Biochemist: Which surface of the target does this antibody Fv cover?

Structural biologist: A patch of loops and neighbouring helices on the sulfurtransferase TusA from Bacillales, with both nonpolar and charged side chains. All the structures and binding effects we discuss are computed, not measured.

Biochemist: Here are the sequences, numbered sequentially along each chain rather than by an antibody scheme.

Target: MNIDLQLDAKGLACPMPIVRTKKAIDTLEAGQILEVTVTDKGSLADIPAWANASKNTILSQEVNGEEITFTIQKG

Starting Fv: VH: EVQLVQSGAEVKKPGSSVKVSCKASGGTDDIYAASWVRQAPGQGLEWMGVINRFRGTTNYAQKFQGRVTITADESTSTAYMELSSLRSEDTAVYYCARDSPDEIGKEYWGQGTLVTVSS VL: NFMLTQPHSVSESPGKTVTISCTRSSGSIGSNYVQWYQQRPGSAPTTVIYENNKRPSGVPDRFSGSIDSSSNSASLTISGLKTEDEADYYCQSYDLSTRRYVFGGGTKLTVL

The two are predicted to dock like this:
């Protein structure tokens, strides 16, 4: 539950949320946690696919109205 | 930093197609958006479409759906925009643009490619 | 779909302040970030404001951006006008419902 970095990627068009997520998580050390919030529905496919390909772990994914919040642990 | 270099100006006849290239140099970013924007003489900027480099998915402006194809070749760091069934109103400067890998909010734009459609 | 409407032209004297509006026709201006681009004659556009009010490095702090929900608009403000600021300016946002980018029609700034 310790969020090391929060990223507000609301209002960004596909694929900008994944670009910003990669840049943010690259500033973290292994085991640290990024929280990212998006409104682009393409991120529901993009962010999990990116996390799997880059060996980062999705800890949670919550949809609240038009907002989607991912919690991602750096691998 | 990243530089975007586009192919040279072209003169085309109505009904033909054009394929404009946009080569990136100086950067090795694995994930980015590459957009294409055109500008007719004396007119404003008109967004044509984007390709998601990570998954290769595209999204096109409704006006160009069915006539535009945007692709990317990673081995050459080159994006392409092909516009078919050309008409005189397609005469414009065509720009490519992409995010900077180094700074959020910074974008790189190509120099533009003039495409002239005339008989 | 929404449109972004800008005045066709604005003019102001060197040293003064100008504001260029960008009004969204439907849906909230605050739903998606607004970018502003400067385009000098014969050149590609460059970003002067991103994410409503942030400046890329190298853009002078006399350029600022804002959002006004009551008028459903964004604004680009340029203070301390210089002759080099004479250019076309475009606002841009993202239509979440169609997942497409939208440009405003552009504003010609003349510095007299």
């Amino acid at each position: 539950m310790n969020i090391d970095l929060q990223l507000d990627a609301k209002g960004l068009a596909c694929p900008m949320p994944i670009v910003r997520t990669k840049k943010a998580i690259d500033t973290l050390e292994a085991g640290q946690i990024l929280e990212v919030t998006v409104t682009d529905k393409g991120s529901l496919a993009d962010i999990p696919a990116w996390a799997n390909a880059s060996k980062n772990t999705i800890l949670s994914q919550e949809v609240n109205g038009e907002e989607i919040t991912f919690t991602i642990q750096k691998g | 930093e990243v530089q975007l270099v586009q192919s040279g100006a072209e003169v085309k006849k109505p009904g033909s197609s054009v394929k404009v290239s946009c080569k990136a140099s100086g950067g090795t970013d694995d994930i980015y958006a590459a957009s294409w924007v055109r500008q007719a003489p004396g007119q404003g900027l008109e967004w044509m479409g984007v390709i998601n480099r990570f998954r290769g998915t595209t999204n096109y402006a409704q006006k160009f759906q069915g006539r535009v194809t945007i692709t990317a070749d990673e081995s050459t760091s080159t994006a392409y925009m092909e516009l078919s069934s050309l008409r005189s109103e397609d005469t414009a400067v065509y720009y490519c643009a992409r995010d900077s890998p180094d700074e959020i909010g910074k974008e790189y734009w190509g120099q533009g490619t003039l495409v002239t459609v005339s008989s | 779909n929404f449109m972004l409407t800008q005045p066709h032209s604005v003019s102001e004297s060197p040293g003064k302040t100008v504001t260029i509006s960008c009004t969204r026709s439907s849906g909230s201006i605050g739903s998606n970030y607004v970018q502003w681009y400067q385009q000098r004659p014969g050149s590609a556009p460059t970003t002067v404001i991103y994410e409503n009010n942030k400046r890329p490095s190298g853009v002078p702090d006399r350029f600022s951006g804002s959002i006004d929900s009551s008028s459903n608009s964004a604004s680009l403000t340029i203070s301390g006008l210089k002759t080099e600021d004479e250019a076309d300016y475009y606002c841009q946002s993202y239509d979440l419902s169609t997942r497409r980018y939208v440009f405003g029609g552009g504003t010609k700034l003349t510095v007299l």

We'll label binder residues heavy or light and leave target residues bare. Each step modifies the incumbent, the best design so far. Would the Fv bind better or worse after heavy Y32→F/D102→W?

Structural biologist: Heavy Y32 grazes P15 and V19, and heavy D102 just reaches K23. Worse, the prediction says. The variant cannot be placed reliably on the target, so contacts offer no explanation, and neither replacement can be singled out.

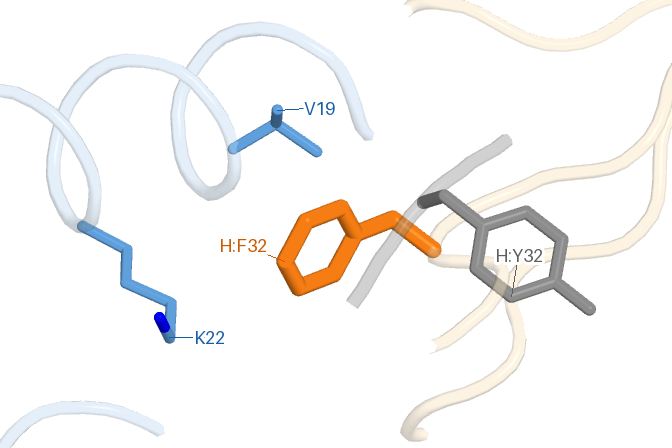
Heavy Y32→F near V19 and K22, overlaid on the earlier design's pose, with the old side chain gray, the new one orange and target residues blue. The close-ups each come from a single predicted structure, whose polar contacts are dashed; the text follows the consensus of the predictions, so the two can differ.

Biochemist: In what direction, if any, would light Y94→I/R99→Y move binding?

Structural biologist: Light Y94 rests on A13 and hydrogen-bonds to D40, which light R99 brushes. Predicted binding moves downward. Again there is no dependable bound structure. Losing an aromatic ring, or a positive charge near D40, could matter, but that is conjecture.

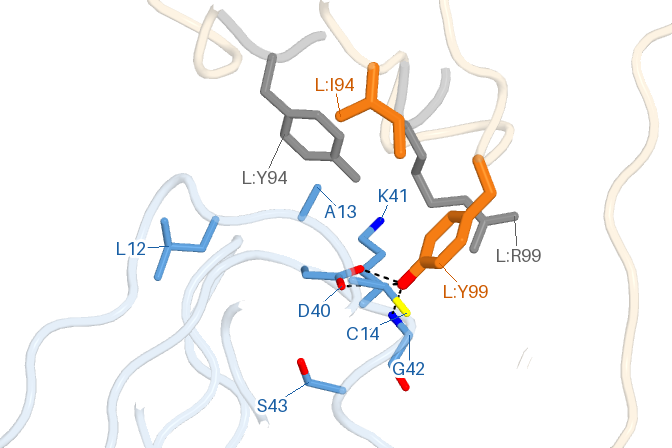
Light Y94→I/R99→Y with target residues including A13, D40 and G42.

Biochemist: Would ordering heavy D99→A give me a better binder?

Structural biologist: The aspartate makes only glancing contact with M16 and V19. No, expect a roughly equivalent one, so the incumbent stays. Alanine skims P15 and M16, and heavy D102 gains a backbone hydrogen bond to K23. The acidic side chain probably contributes little on balance.

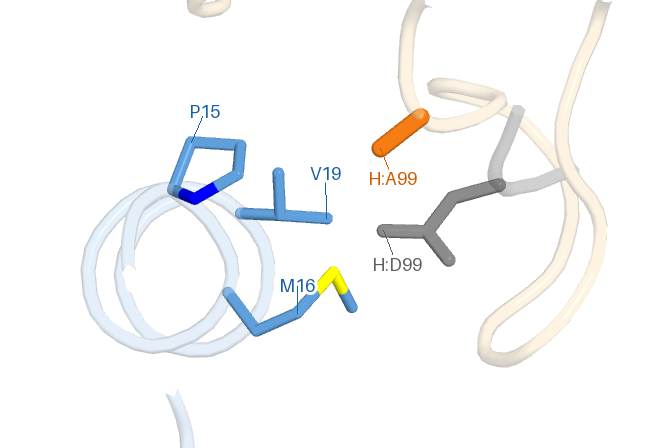
Heavy D99→A beside P15, M16 and V19.

Biochemist: Suppose I claim that light N32→T beats the incumbent. Agree or disagree?

Structural biologist: The asparagine lies against G11 in a target loop. Agree, it is predicted to bind better, and it becomes the incumbent. Threonine hardly reaches G11, so contacts don't explain the gain. Its branched side chain might help shape the binder's own loop.

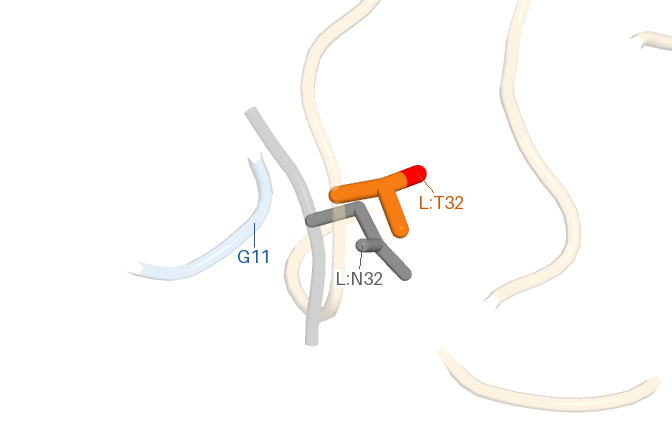
Light N32→T next to G11.

Biochemist: Rank light Y33→H against the incumbent. Which should bind more strongly?

Structural biologist: This CDR-L1 tyrosine covers G11 and L12. The incumbent is computed to be stronger. Histidine keeps those contacts and adds a hydrogen bond between its backbone and that of G11, while heavy D99 loses its packing on P15. The smaller, more polar ring may suit L12 less well.

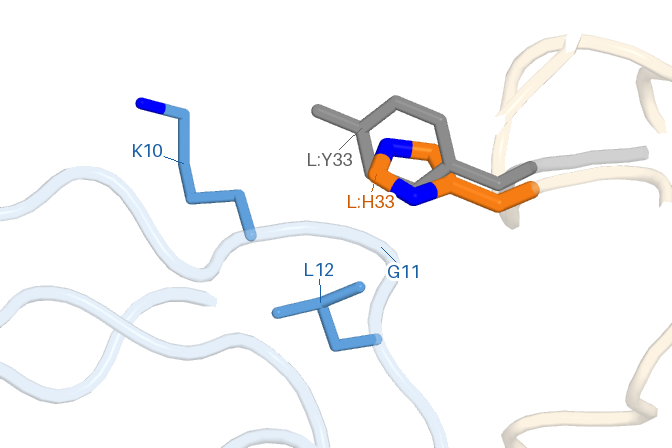
Light Y33→H alongside K10, G11 and L12.

Biochemist: True or false: light Y101→V would boost affinity.

Structural biologist: That CDR-L3 tyrosine sits against A13 and hydrogen-bonds to the backbone of C14. False; predicted affinity falls. Valine makes no lasting contact, although heavy D99 now meets M16. It is probably too short to reach the loop, and it has no hydroxyl to offer.

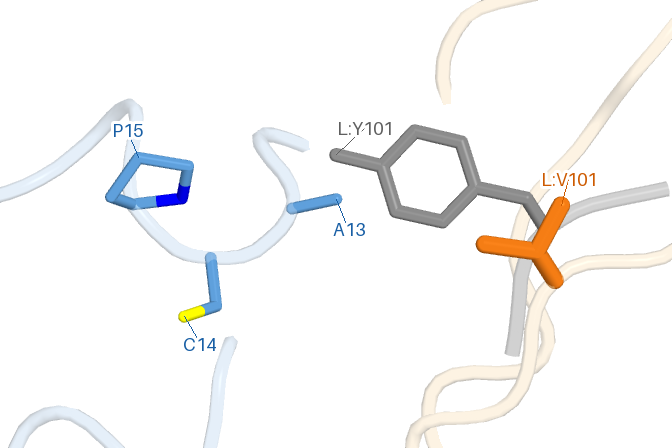
Light Y101→V with A13, C14 and P15.

Biochemist: Would binding be better or worse after heavy R55→N?

Structural biologist: The arginine, in CDR-H2, leans on A45 and forms a salt bridge with D46. Neither, it is expected to be similar, and arginine stays. Asparagine hydrogen-bonds to D46, suggesting that a neutral polar partner can serve about as well as a charged one here.

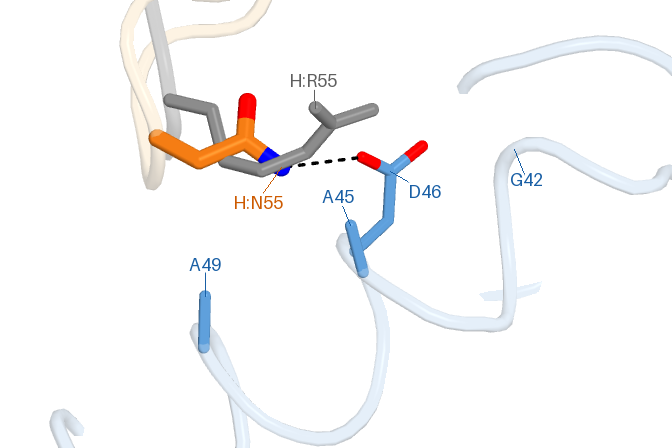
Heavy R55→N near A45, D46 and A49.

Biochemist: Which way, if any, would heavy I104→M/light L96→T shift binding?

Structural biologist: Heavy I104, in CDR-H3, nestles against M16, R20 and K23 along a helix, and light L96 touches T39. Downward, by the prediction. Methionine keeps R20 and K23 but loses M16, and threonine finds no stable partner. Either loss of packing could be responsible.

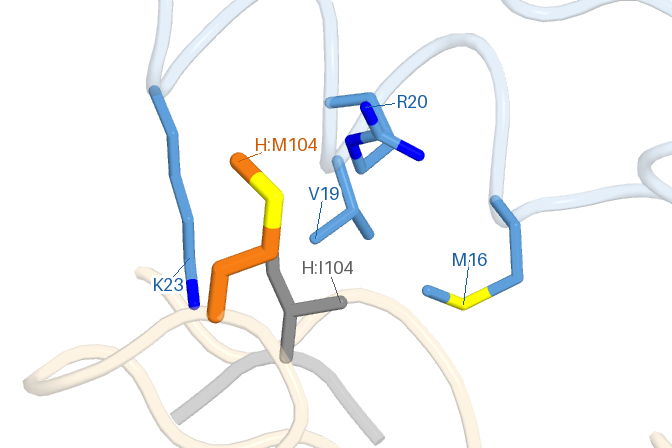
Heavy I104→M beside M16, V19, R20 and K23.

Biochemist: If I ordered light T32→N/Y33→P, would I have a better binder?

Structural biologist: Light T32 grazes G11, and light Y33 lies over G11 and L12. No, a worse one is predicted. Asparagine also only grazes G11, proline still meets G11 and L12, and light L96 gains contact with D40, so the contacts reveal little. Undoing the earlier threonine gain probably costs something, and proline may constrain the loop unfavorably.

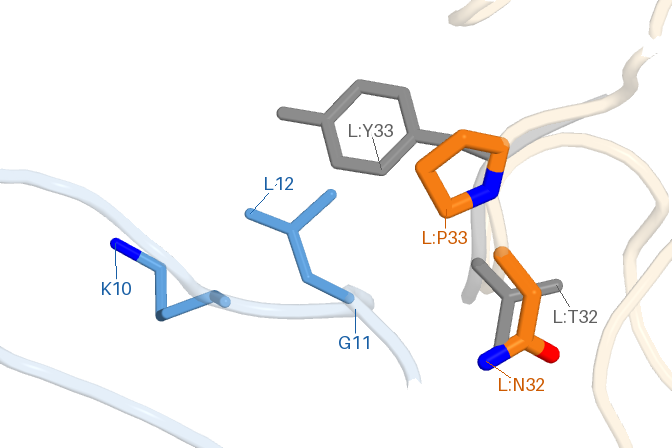
Light T32→N/Y33→P by K10, G11 and L12.

Biochemist: My claim is that light Y94→F improves on the incumbent. Do you agree?

Structural biologist: The tyrosine contacts A13 and hydrogen-bonds to D40. I agree, modelled binding improves, and this replacement is carried forward. Phenylalanine gives up the hydrogen bond and presses against A13 and D40. The hydroxyl may not have repaid the cost of stripping water from itself and the aspartate.

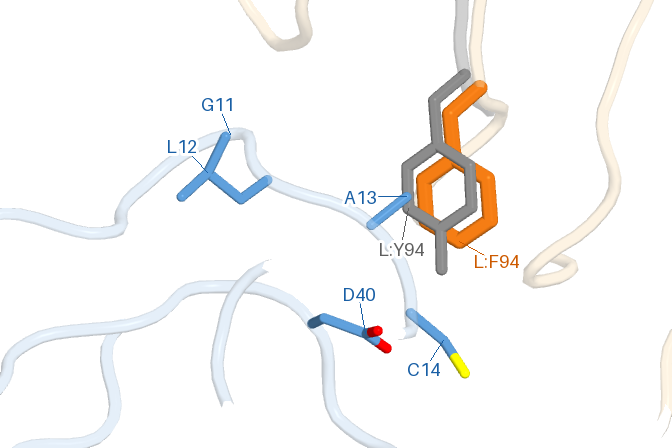
Light Y94→F with L12, A13, C14 and D40.

Biochemist: Which should bind more strongly, heavy N52→L/T57→S or the incumbent?

Structural biologist: In CDR-H2, heavy N52 touches C14 and hydrogen-bonds to D46, which heavy T57 scarcely reaches. The variant appears stronger in the prediction and takes over as incumbent. Leucine fits against C14, P15 and D46, while serine hydrogen-bonds to D46. Nearby, heavy Y32 trades P15 for K22, heavy F54 gains A53, and heavy R55 picks up a salt bridge to D46. Better nonpolar coverage of C14 and P15 is a plausible cause, though this step alone cannot separate the replacements.

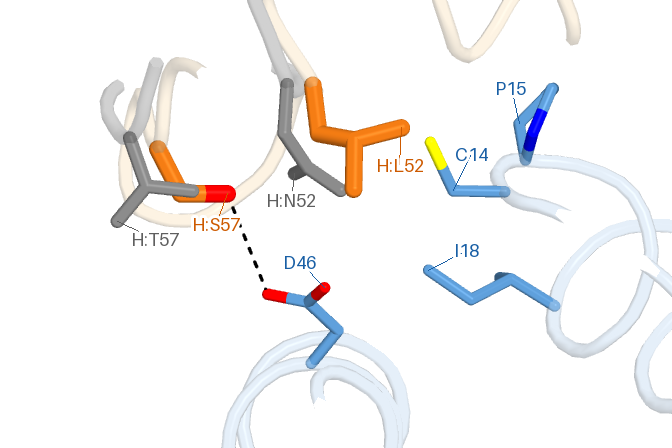
Heavy N52→L/T57→S near C14, P15, I18 and D46.

Biochemist: True or false: the reversal heavy S57→T would raise affinity.

Structural biologist: The serine has that hydrogen bond to D46. False; computed affinity stays about level, so serine remains. Threonine only brushes D46, heavy R55 loses its salt bridge, and heavy F54 slips off I18. Since heavy L52 does about as well with either neighbour, the leucine probably accounts for the previous gain.

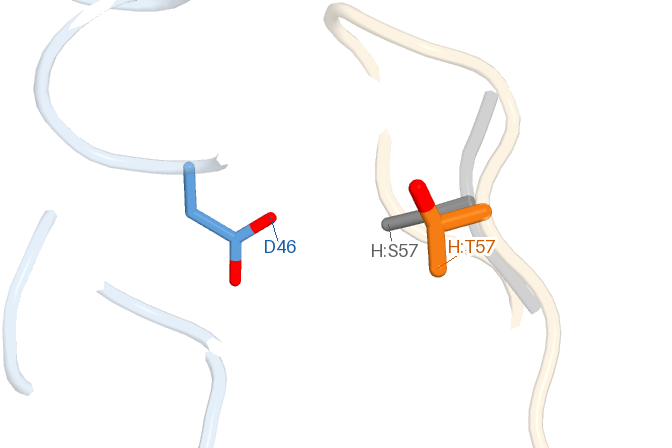
Heavy S57→T next to D46.

Biochemist: Would the Fv do better or worse with light F94→Y/L96→S?

Structural biologist: Light F94 rests against A13 and D40, and light L96 against T39. Worse, according to the prediction. Tyrosine keeps A13 and recovers its hydrogen bond to D40, serine holds no consistent contact, and heavy F54 loses I18. This fits the earlier preference for phenylalanine, so the separate cost of losing leucine is uncertain.

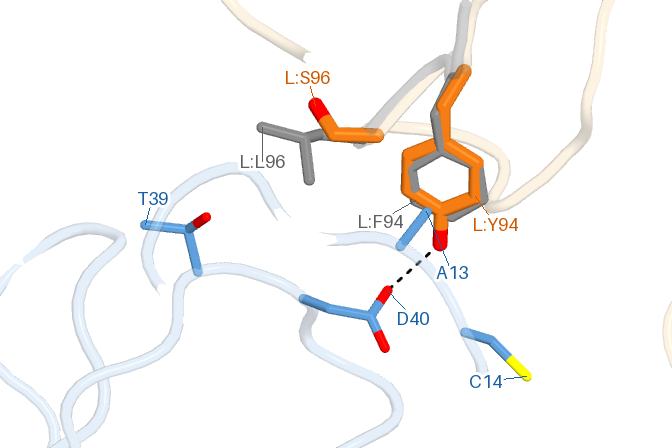
Light F94→Y/L96→S with A13, C14, T39 and D40.

Biochemist: Where, if anywhere, would heavy D30→W/I104→D take binding?

Structural biologist: Heavy D30 forms a salt bridge with K22, and heavy I104 lies against M16, R20 and K23. Downward, as modelled. Tryptophan finds no lasting contact. The new aspartate touches R20 and forms salt bridges with R20 and K23, but leaves M16. Those charge pairs apparently fail to offset the lost nonpolar packing, the lost link to K22, or both.

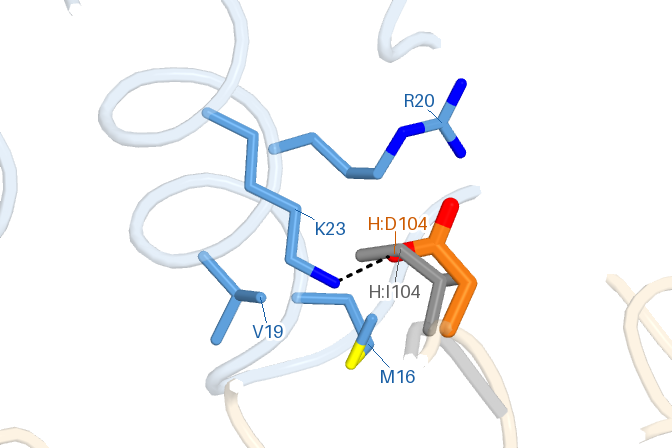
Heavy I104→D beside M16, V19, R20 and K23.

Biochemist: Would ordering light T32→N alone get me a better binder than I have now?

Structural biologist: The threonine still only skims G11. No, expect a worse one. Asparagine hydrogen-bonds to the backbone of G11, as does the backbone of light Y33, while heavy D30 loses its salt bridge to K22. The cause is unclear, but threonine is again favored despite its lighter contact.

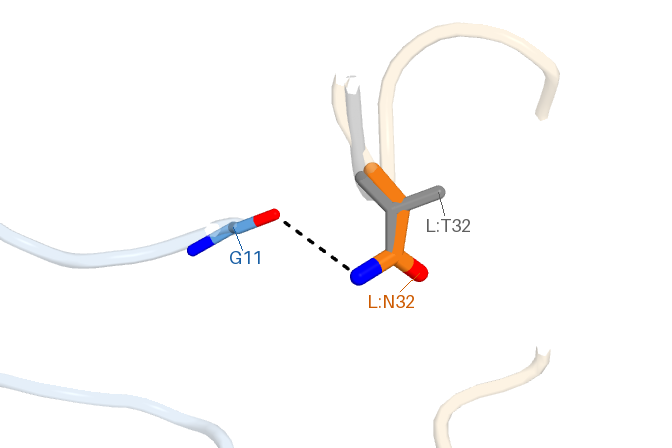
Light T32→N beside G11.

Biochemist: Say I claim heavy Y32→L is a better binder. Agree or disagree?

Structural biologist: This CDR-H1 tyrosine now spans I18, V19, K22 and W50. Disagree; it is predicted to bind worse. Leucine retains all but W50. Heavy D99 shifts from P15 to V19, and heavy P101 gains a backbone hydrogen bond to K23. Tyrosine's longer reach probably helps it bridge the helices.

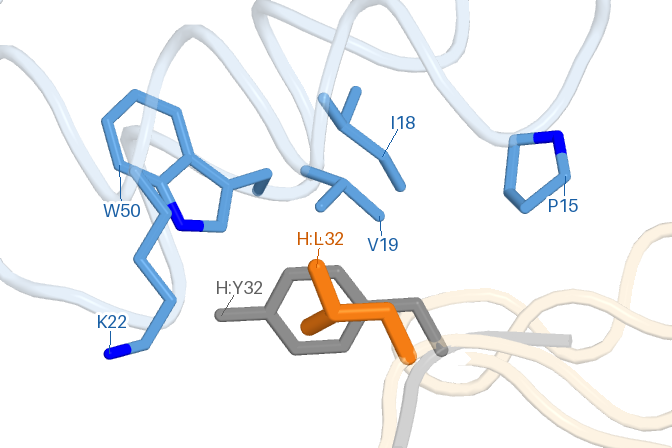
Heavy Y32→L among I18, V19, K22 and W50.

Biochemist: How does heavy F54→N rank against the incumbent?

Structural biologist: The phenylalanine occupies a nonpolar patch formed by I18, A49, W50 and A53. The incumbent is predicted to bind far more strongly. Asparagine keeps only A49, and heavy Y32 loses its packing on V19 and K22. A small polar amide is probably a poor match for this patch, and the ring may also support its neighbour's position.

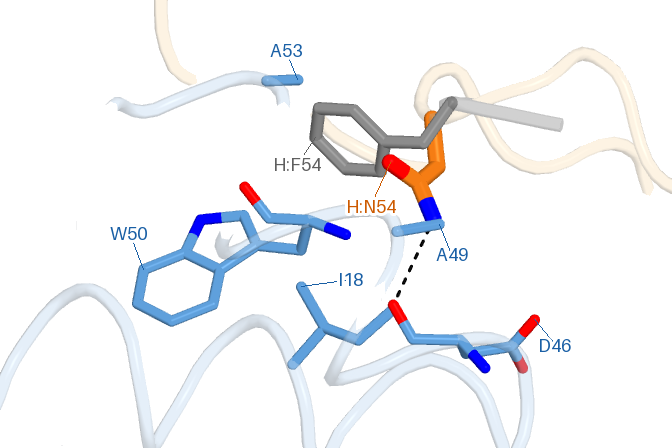
Heavy F54→N with I18, A49, W50 and A53.

Biochemist: True or false: heavy I104→P/light R99→T would increase affinity.

Structural biologist: Heavy I104 contacts M16, R20 and K23, while light R99 now lies on G42 and forms salt bridges with D40 and D46. False; predicted affinity drops. Proline keeps only K23, threonine merely brushes D40, K41 and G42, and light F94 loses its packing on D40. Reduced helix coverage and lost charge pairing could each contribute.

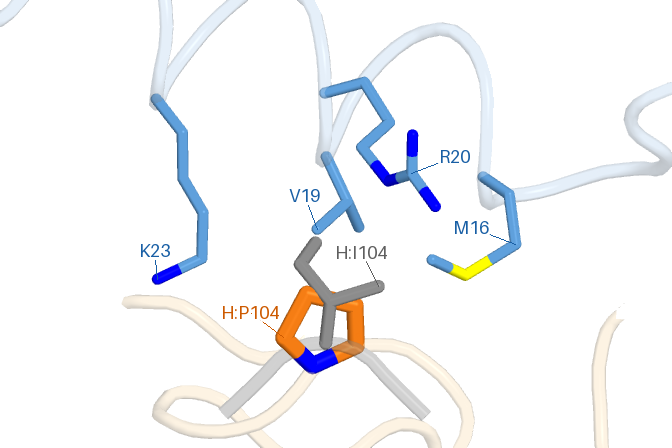
Heavy I104→P near M16, V19, R20 and K23.

Biochemist: Which design comes out best overall?

Structural biologist: The one carrying heavy N52→L/T57→S and light N32→T/Y94→F. It is predicted to bind far better than the starting Fv, with moderate confidence in the modelled interface.

Its sequence is: VH: EVQLVQSGAEVKKPGSSVKVSCKASGGTDDIYAASWVRQAPGQGLEWMGVILRFRGSTNYAQKFQGRVTITADESTSTAYMELSSLRSEDTAVYYCARDSPDEIGKEYWGQGTLVTVSS VL: NFMLTQPHSVSESPGKTVTISCTRSSGSIGSTYVQWYQQRPGSAPTTVIYENNKRPSGVPDRFSGSIDSSSNSASLTISGLKTEDEADYYCQSFDLSTRRYVFGGGTKLTVL

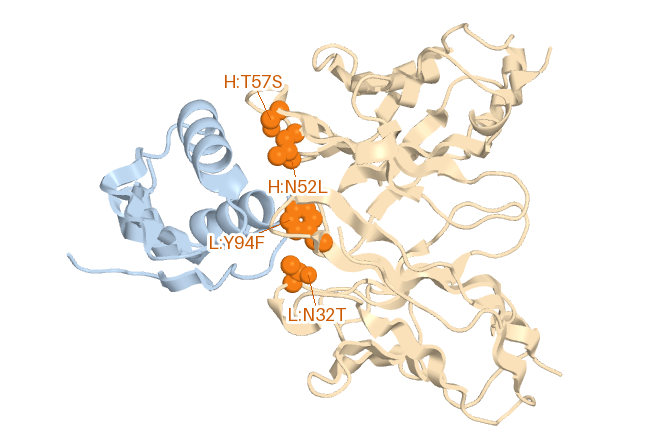
The whole final complex, with the target pale blue, the binder pale orange and the side chains that differ from the start as orange spheres.

Biochemist: So what does this target want from a binder?

Structural biologist: The predictions favor a nonpolar centre. The clearest case is phenylalanine at heavy 54, with tyrosine at heavy 32 sharing I18 and W50, and leucine at heavy 52 covering C14 and P15. Along the loop from G11 to C14, they favor tyrosines at light 33 and 101, phenylalanine over tyrosine at light 94, and threonine over asparagine at light 32.

The favored design also keeps nonpolar heavy I104 and light L96, acidic heavy D30 facing K22, and basic light R99 facing D40 and D46, though these are only ever replaced alongside something else. Heavy 55 tolerates asparagine, heavy 57 threonine and heavy 99 alanine. The predictions argue against swapping the contacting aromatic rings for smaller side chains, and against trading nonpolar packing for an extra hydrogen bond or salt bridge.